# Reading a Strand Surface: A Minibinder Against ET79

A lysine stands among valines on the surface of this target, one positive charge in a largely greasy stretch of β-strand. Any binder that lands here has to satisfy both characters at once. The target is crystal protein ET79 from Actinomycetes, and the binder is a 77-residue helical minibinder.

Target sequence: MSENVTGAHPYGSIHWVPEIFVDPAKSRGEQDMAARSYDISIVNLTNMELTREKSHLDHGVWSGEGSETPPDKIAPGETVHFGSESQGFMTGTEGYVTYGSPAGDFTVYWDNPYVGSDSSSATCPSGYEKVKSDSAGNNATLKVVFYENS

Starting binder sequence: DSEELFKRAKKTSEKLVDLIFDIVAGKNVDKAYKELAKETLDTMRELAASGSPDKVRVKASYDALKNALKLVKKLMQ

A model of the two together, with the target as the first chain:
Amino acid sequence: MSENVTGAHPYGSIHWVPEIFVDPAKSRGEQDMAARSYDISIVNLTNMELTREKSHLDHGVWSGEGSETPPDKIAPGETVHFGSESQGFMTGTEGYVTYGSPAGDFTVYWDNPYVGSDSSSATCPSGYEKVKSDSAGNNATLKVVFYENS
Amino acid sequence: DSEELFKRAKKTSEKLVDLIFDIVAGKNVDKAYKELAKETLDTMRELAASGSPDKVRVKASYDALKNALKLVKKLMQ
């Protein structure tokens, strides 16, 4: 009997790890995507150019191997996209970006923890408002619209 | 039940945000707008009539729908 039949999928040493470090669902995520991610879209419906003053990740990395970072500027009428994702097992992603303007700061915050519920927020200076859509989950999405109060 | 109504309100609000993104992208939204505007107004009416003791959540849900719909209407003009 051939005991060296390594084609038996559950017997590979690299496929079996303690549950506290790796679980099968996380391994599937590693093939296509991080265990946790946040895709973020902002549309600037103000008449001002928004300029990135700060961006920060408390957890994780910018998606696309670092290429999907918050842009330096968001022109009036422009829609932008960026995102962050967990790095490593049993971790999440969390961050914020602040865009300055002559009217003050617009800030977007997101948190997709490995354990617990996703959350997000957006804030505006006086005279401005937001509406947002937050699709929670392991691969969450956040869409934010900033506009001037009429 | 109240929880189901709040979940529907959240979903409707998110559809309104998606519609705003479509409008800005130059897509034809006329049919989607007509359907979603009716859904939004119906949901707002249900929230106002719900009798839920969670008045903060009722107000937050109602205002989210109202603000998003108002912005959509403005963009359609």

That lysine is the target's Lys143. Around it lie Val43, Val131, Val144 and Val145, with Leu45 and Tyr147 towards one side and Lys132, Ser133 and Asp134 towards the other. In the starting model, the binder's helix 1 covers most of this surface: Asp18 forms a salt bridge with Lys143, while Val17, Ile20, Phe21 and Val24 pack around it. Helix 3 adds Leu71 against Tyr147 and Leu75 against Leu45.

Structures and outcomes here are all computed; nothing was measured. Each variant is compared with the reference, the best design so far, and replaces it only if predicted to be better.

## 1. p.Ser13Glu

Once the p.Ser13Glu variant is considered, binding to the target is expected to increase relative to the reference. Position 13 is on helix 1, at the interface's edge. Ser13 only grazes the target's Lys132; Glu13 touches Lys132 and Val131, still lightly. A negative charge near a lysine is probably welcome. Elsewhere, Phe21 now also reaches Ile42, and Leu71 reaches Leu45. This variant becomes the reference, so Glu13 is carried forward.

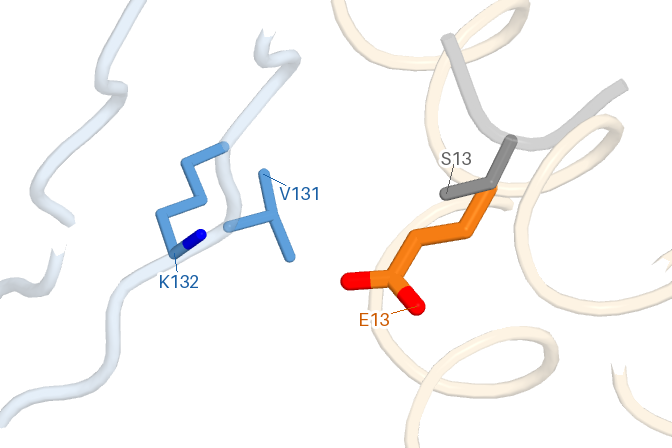
Close-up of p.Ser13Glu near the target's Val131 and Lys132, with the old side chain gray, the new one orange and the target's residues blue. Throughout, dashed lines are the polar contacts of just the one model drawn; a bond that most other predictions lack is treated as absent in the text.

## 2. p.Leu19Ile

The p.Leu19Ile mutation is predicted to hurt binding severely. Leu19 is on helix 1 but has no steady contact with the target, and the variant's pose is too uncertain to read. The contacts therefore don't explain the loss. One possibility is that the branched isoleucine disturbs the binder's own packing.

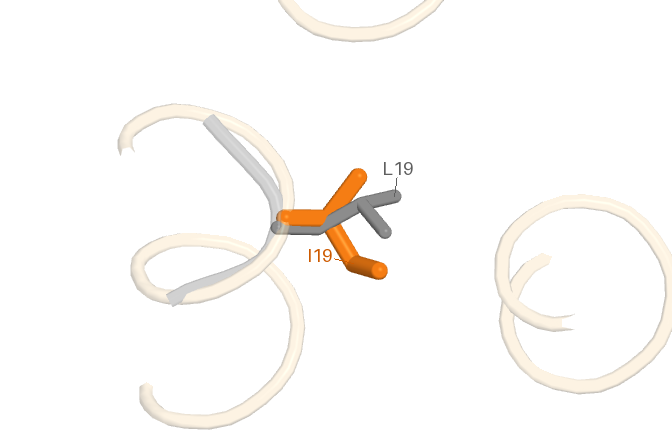
Close-up of p.Leu19Ile, laid onto the earlier design's pose, with no target residue near enough to be drawn.

## 3. p.Val17Leu

Following p.Val17Leu, the complex with the target is modelled as about equally stable. Val17, on helix 1, packs against the target's Val131, Lys132, Ser133 and Lys143. Leu17 keeps the first three and loses Lys143. Leu71 gains Val145, while Phe21 gives up Ile42 and Val144. Exchanging one modest greasy side chain for another probably changes little overall. The reference keeps Val17.

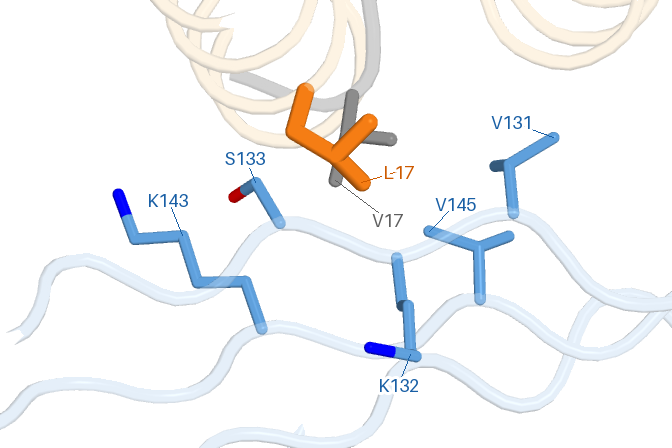
Close-up of p.Val17Leu beside the target's Val131, Lys132, Ser133, Lys143 and Val145.

## 4. p.Lys70Arg and p.Leu75Phe

Once the variant carrying p.Lys70Arg and p.Leu75Phe is considered, binding is expected to decrease sharply relative to the reference. Both positions are on helix 3. Lys70 makes only a light touch on the target's Ser150, which Arg70 loses. Leu75 packs against Leu45, and so does Phe75. The listed contacts hardly change, so they don't account for so large a drop; the bulkier ring may fit poorly, but the two mutations can't be separated.

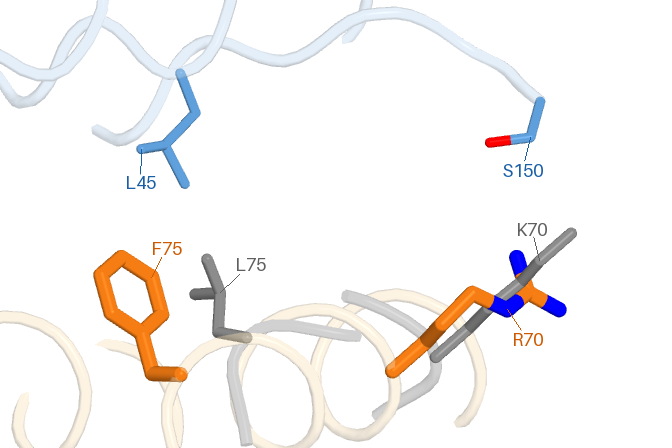
Close-up of p.Lys70Arg and p.Leu75Phe near the target's Leu45 and Ser150.

## 5. p.Ile20Leu and p.Leu75Val

Together, p.Ile20Leu and p.Leu75Val are predicted to hurt binding. On helix 1, residue 20 packs against the target's Val145 both before and after the change. On helix 3, Leu75 rests firmly on Leu45, whereas the shorter Val75 makes only slight contact. That lost greasy contact is a plausible cost, though the pairing leaves the share of each mutation open.

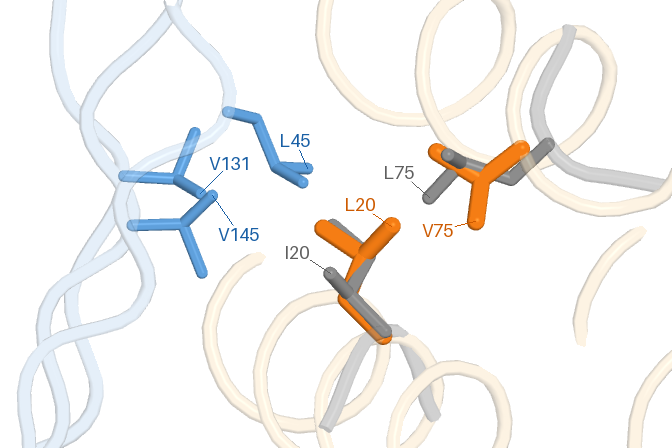
Close-up of p.Ile20Leu and p.Leu75Val near the target's Leu45, Val131 and Val145.

## 6. p.Glu14Gly and p.Phe21Val

Following p.Glu14Gly and p.Phe21Val, the complex with the target is predicted to be less stable. Both residues are on helix 1. Phe21 spans the target's Ser41, Ile42, Val43, Thr79, Lys143, Val144 and Val145; Val21 lightly touches only Val43 and Lys143. Glu14 packs on Ser133, and Gly14 leaves little there. The smaller side chains likely give up buried surface, but the variant doesn't show which loss matters more.

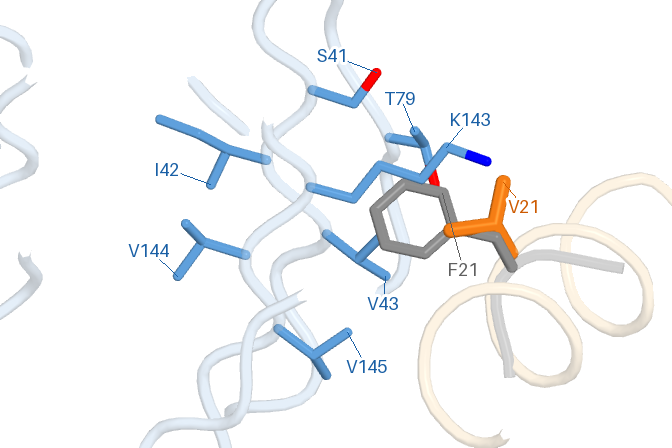
Close-up of p.Phe21Val among the target's Ser41, Ile42, Val43, Thr79, Lys143, Val144 and Val145.

## 7. p.Glu13Ile and p.Val24Met

Once p.Glu13Ile and p.Val24Met are combined, binding is expected to fall far below that of the reference. On helix 1, Glu13 lightly touches the target's Val131 and Lys132, while Val24 packs on Val43. The variant has no reliable pose, so its new contacts can't be described. Ile13 does remove a negative charge near Lys132, which may contribute; the part played by Met24 is unresolved.

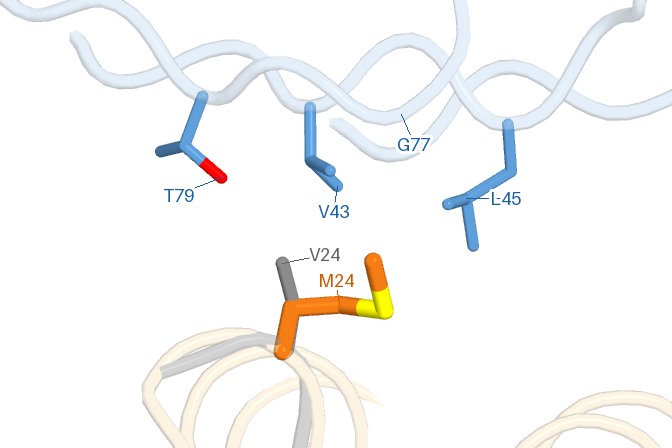
Close-up of p.Val24Met, laid onto the earlier design's pose, near the target's Val43, Leu45, Gly77 and Thr79.

## 8. p.Asp18Glu and p.Leu71Ile

The pair p.Asp18Glu and p.Leu71Ile is predicted to hurt binding badly. On helix 1, Asp18 hydrogen-bonds to the target's Ser133 and forms a salt bridge with Lys143; Glu18 holds neither. On helix 3, Leu71 packs on Leu45 and Tyr147, but Ile71 keeps only Leu45. The binder also shifts, and Leu75 loses Leu45. Glu18 has the same charge as Asp18, so its different length may matter, although the shift and the second mutation blur the cause.

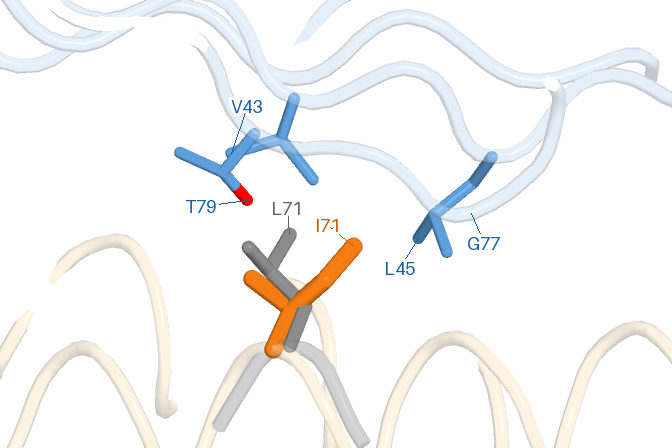
Close-up of p.Leu71Ile, with the old binder laid onto the new pose, near the target's Val43, Leu45, Gly77 and Thr79.

## 9. p.Ile20Ala and p.Lys70Met

Following p.Ile20Ala and p.Lys70Met, the complex with the target is modelled as far less stable. Ile20, on helix 1, packs on the target's Val145; Ala20 has no steady contact. On helix 3, Lys70's light touch on Ser150 also disappears with Met70. Leu71 moves from Leu45 to Val145. Alanine is probably too small to fill isoleucine's place, but Met70 may share the blame.

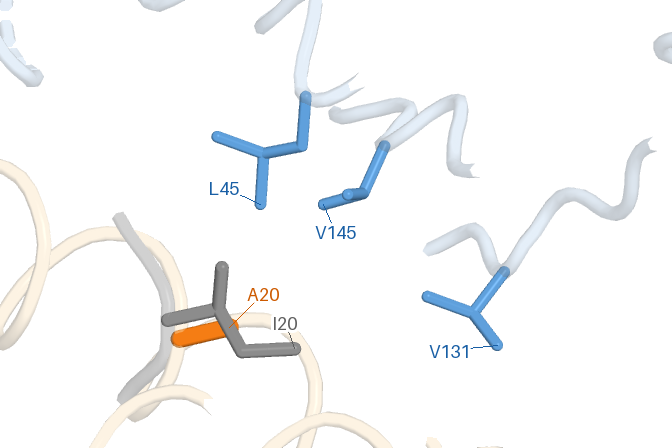
Close-up of p.Ile20Ala near the target's Leu45, Val131 and Val145.

## 10. p.Val17Trp and p.Phe21Met

Once the p.Val17Trp and p.Phe21Met variant is considered, binding is expected to decrease greatly relative to the reference. On helix 1, Trp17 keeps all of Val17's contacts and adds the target's Val145. Met21, however, retains only Val43 and Lys143 from Phe21's broad footprint. The binder shifts, breaking the Asp18–Lys143 salt bridge. The large Trp17 may force that movement, but the pair can't assign the cause.

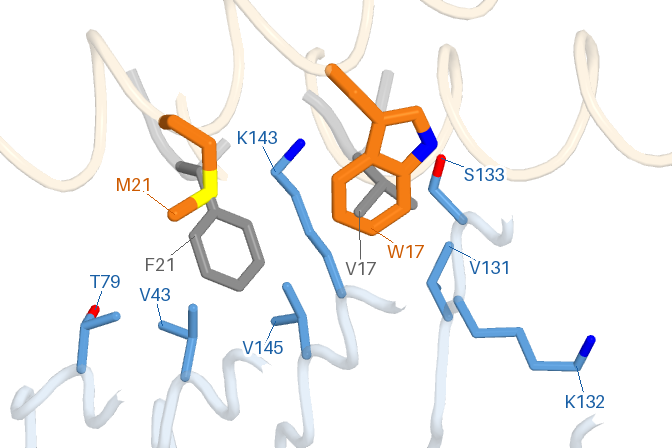
Close-up of p.Val17Trp and p.Phe21Met near the target's Val43, Thr79, Val131, Lys132, Ser133, Lys143 and Val145.

## 11. p.Phe21Gln

On its own, p.Phe21Gln is predicted to hurt binding severely. At this central helix 1 position, Gln21 hydrogen-bonds to the target's Ser41 and packs on Lys143, but loses Phe21's packing on Ile42, Val43, Thr79, Val144 and Val145. A polar side chain is likely a poor substitute for a greasy ring among valines, and one new hydrogen bond doesn't appear to compensate.

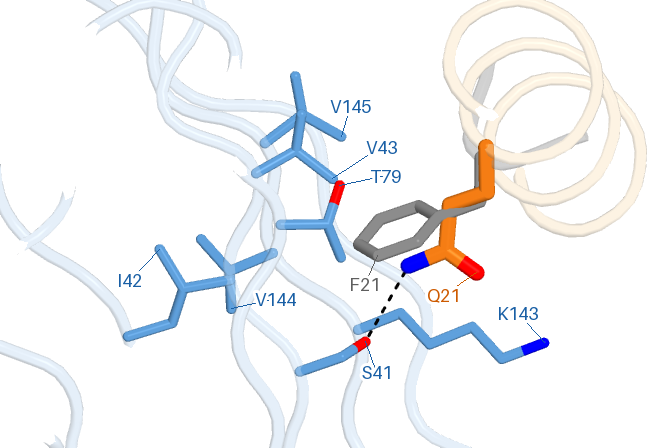
Close-up of p.Phe21Gln among the target's Ser41, Ile42, Val43, Thr79, Lys143, Val144 and Val145.

## 12. p.Val17Tyr

Following p.Val17Tyr, the complex with the target is predicted to be much less stable. Val17 sits on helix 1 against the target's Val131, Lys132, Ser133 and Lys143. No dependable pose emerges for Tyr17, so its contacts remain unknown. The side chain's size is a reasonable suspect, given that the similarly modest Leu17 came out level.

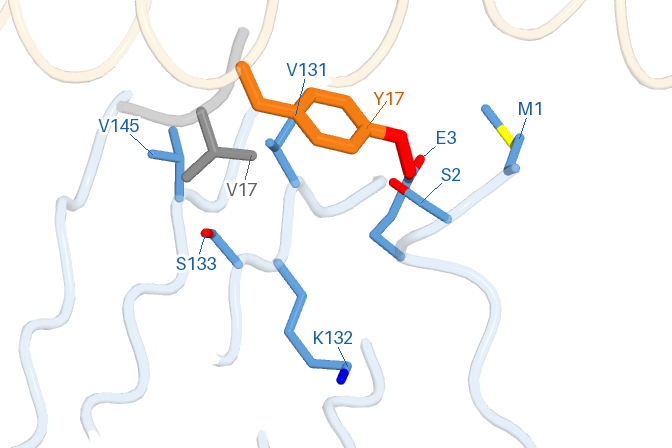
Close-up of p.Val17Tyr near the target's Met1, Ser2, Glu3, Val131, Lys132, Ser133 and Val145.

## 13. p.Glu14Asn and p.Asp18Gln

Once p.Glu14Asn and p.Asp18Gln are introduced together, binding is expected to drop far below that of the reference. On helix 1, Glu14 packs on the target's Ser133, while Asp18 hydrogen-bonds to Ser133 and pairs with Lys143. Both mutations remove a negative charge from a site with two lysines, which may weaken attraction. The variant's pose is unreliable, and the two effects can't be divided.

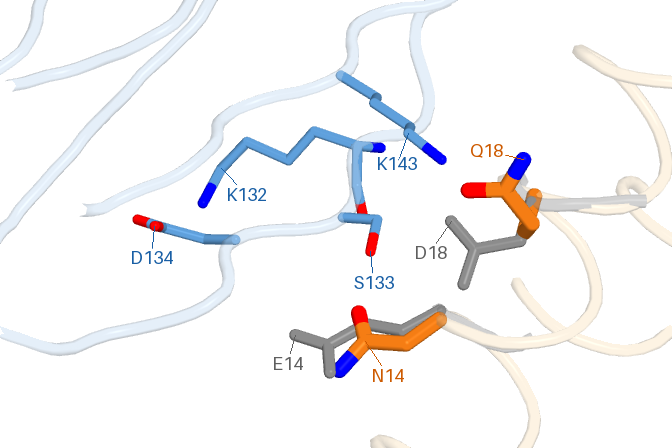
Close-up of p.Glu14Asn and p.Asp18Gln, laid onto the earlier design's pose, near the target's Lys132, Ser133, Asp134 and Lys143.

## 14. p.Leu71Arg

The single mutation p.Leu71Arg is predicted to hurt binding severely. From helix 3, Leu71 packs on the target's Leu45 and Tyr147. Arg71 still packs on Tyr147 but loses Leu45. Putting a charged side chain where a greasy one met leucine is probably unfavourable.

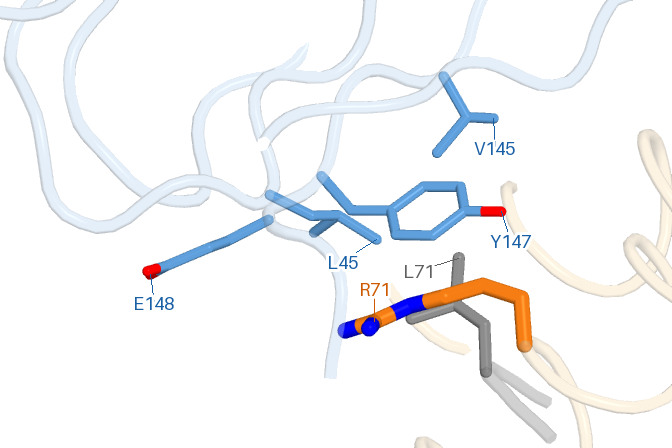
Close-up of p.Leu71Arg near the target's Leu45, Val145, Tyr147 and Glu148.

## 15. p.Asp18Tyr

Following p.Asp18Tyr, the complex with the target is modelled as about equally stable. On helix 1, the mutation removes Asp18's hydrogen bond to the target's Ser133 and its salt bridge with Lys143. Tyr18 packs against both residues instead. Broad aromatic contact may make up for the lost charge pairing. The reference keeps Asp18.

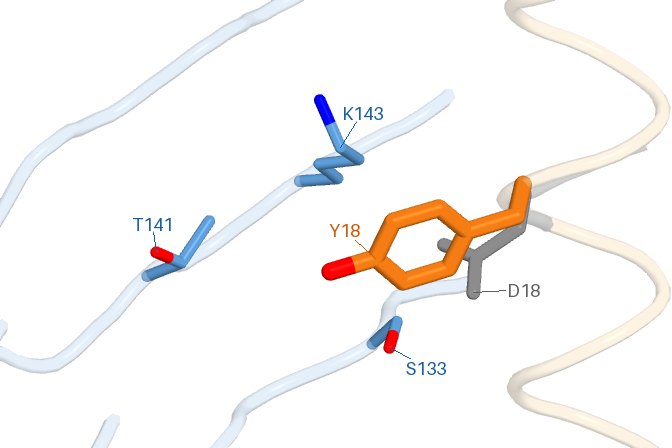
Close-up of p.Asp18Tyr near the target's Ser133, Thr141 and Lys143.

## 16. p.Lys11Glu

Once the p.Lys11Glu variant is considered, binding is expected to stay about level with the reference. Residue 11 is on helix 1 but makes no steady contact with the target, either as lysine or as glutamate. Even a full charge reversal probably matters little at a position this far from the interface.

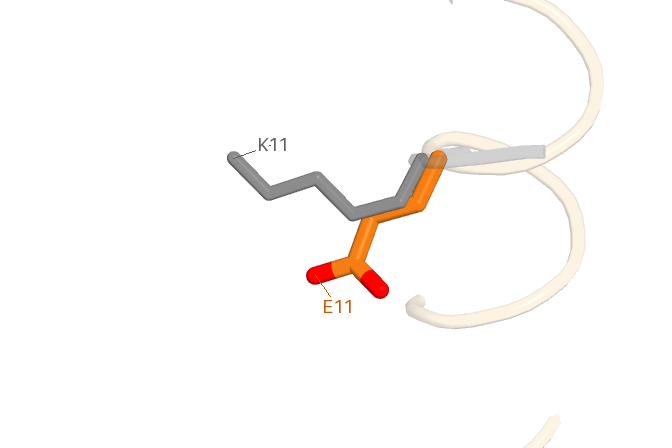
Close-up of p.Lys11Glu, with no target residue near enough to be drawn.

## 17. p.Leu75Trp

Alone on helix 3, p.Leu75Trp is predicted to hurt binding severely. Leu75 packs on the target's Leu45, and Trp75 does the same, so the contact list doesn't explain the loss. Tryptophan's much larger size may be hard to accommodate here.

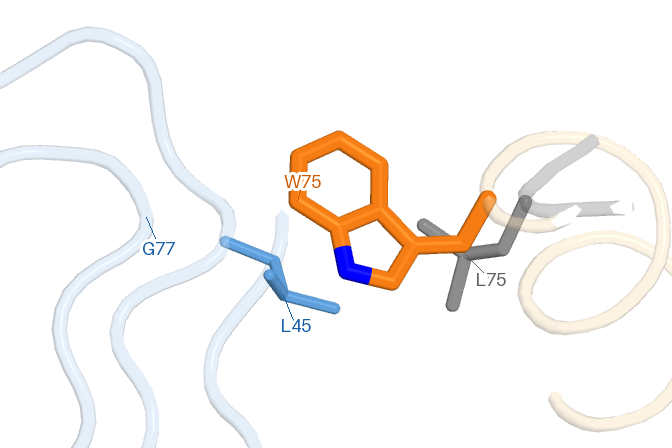
Close-up of p.Leu75Trp near the target's Leu45 and Gly77.

## 18. p.Glu13Ser and p.Val24Glu

Following p.Glu13Ser and p.Val24Glu, the complex with the target is predicted to be far less stable. Both positions are on helix 1. Ser13 restores the starting residue and loses Glu13's light contacts with the target's Val131 and Lys132. Glu24 still packs on Val43 and adds Leu45, yet placing a charge against these greasy residues is likely costly. The pair doesn't isolate either effect.

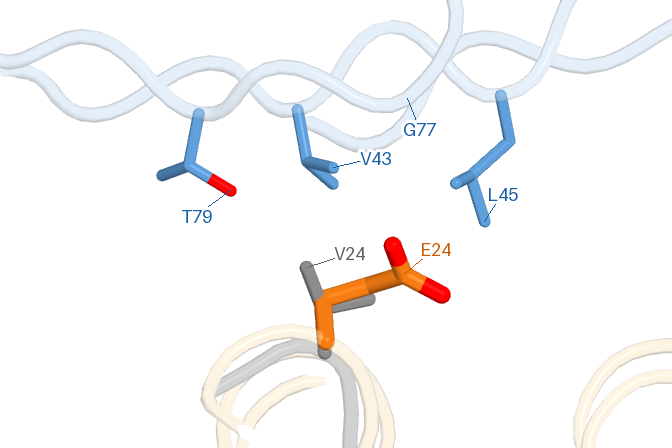
Close-up of p.Val24Glu near the target's Val43, Leu45, Gly77 and Thr79.

## 19. p.Val17Ala and p.Asp63Lys

Together, p.Val17Ala and p.Asp63Lys are predicted to help binding. On helix 1, Ala17 still packs on the target's Val131, Lys132 and Ser133, though it loses Lys143. Glu14 gains a hydrogen bond to the backbone of Asp134, and Lys10 no longer crowds the like-charged Lys132. Residue 63, on helix 3, has no steady target contact in either form. The smaller Ala17 may allow a better fit nearby, but the gain belongs to the pair. Both mutations enter the reference.

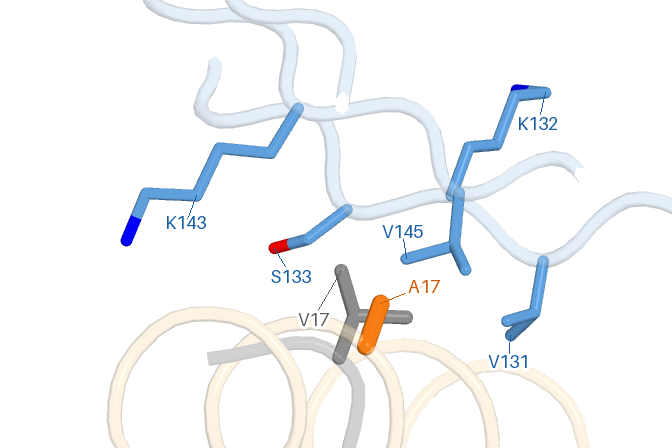
Close-up of p.Val17Ala near the target's Val131, Lys132, Ser133, Lys143 and Val145.

## The final design

The last variant is the best overall, combining p.Ser13Glu, p.Val17Ala and p.Asp63Lys. It is predicted to bind far better than the starting design.

Final binder sequence: DSEELFKRAKKTEEKLADLIFDIVAGKNVDKAYKELAKETLDTMRELAASGSPDKVRVKASYKALKNALKLVKKLMQ

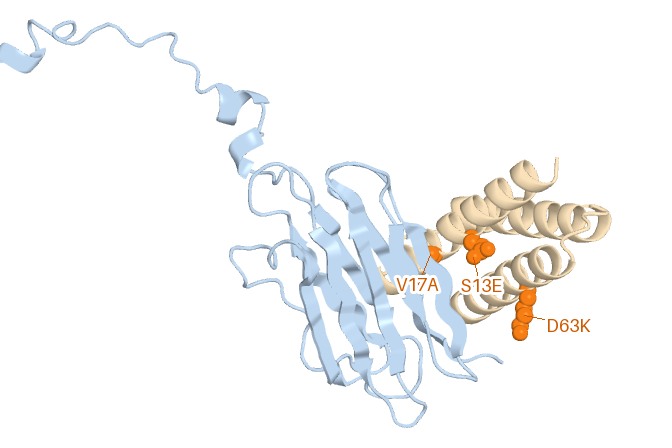
The whole final complex, with the target pale blue, the binder pale orange and the side chains that differ from the start shown as orange spheres.

## What this target wants from a binder

The predictions favor a greasy helix 1 face with negative charge around it. Phe21 is its centre: glutamine alone is predicted to be far worse, and valine and methionine also fall short, though each came with another mutation. Ile20 and Val24 belong to the same greasy face, but their variants were all paired, so the demands there are less certain.

Position 17 appears to favor a small or modest side chain. Leucine is level with valine, alanine appears in the winning pair, and tyrosine alone fares far worse. Tryptophan also fails, but alongside p.Phe21Met.

Near Lys132 and Lys143, acidic residues look useful. Glu13 is predicted to help by itself, and Glu14 and Asp18 make polar contacts in the final model. Asp18 is not the only option, since tyrosine is predicted to do about as well.

On helix 3, leucine is the best choice tried at positions 71 and 75, facing Leu45 and Tyr147. The predictions advise against arginine at 71 and tryptophan at 75; the other replacements there also lose, but only in pairs. Finally, a position without target contact isn't automatically free to change: p.Lys11Glu is neutral, while p.Leu19Ile is predicted to be very costly.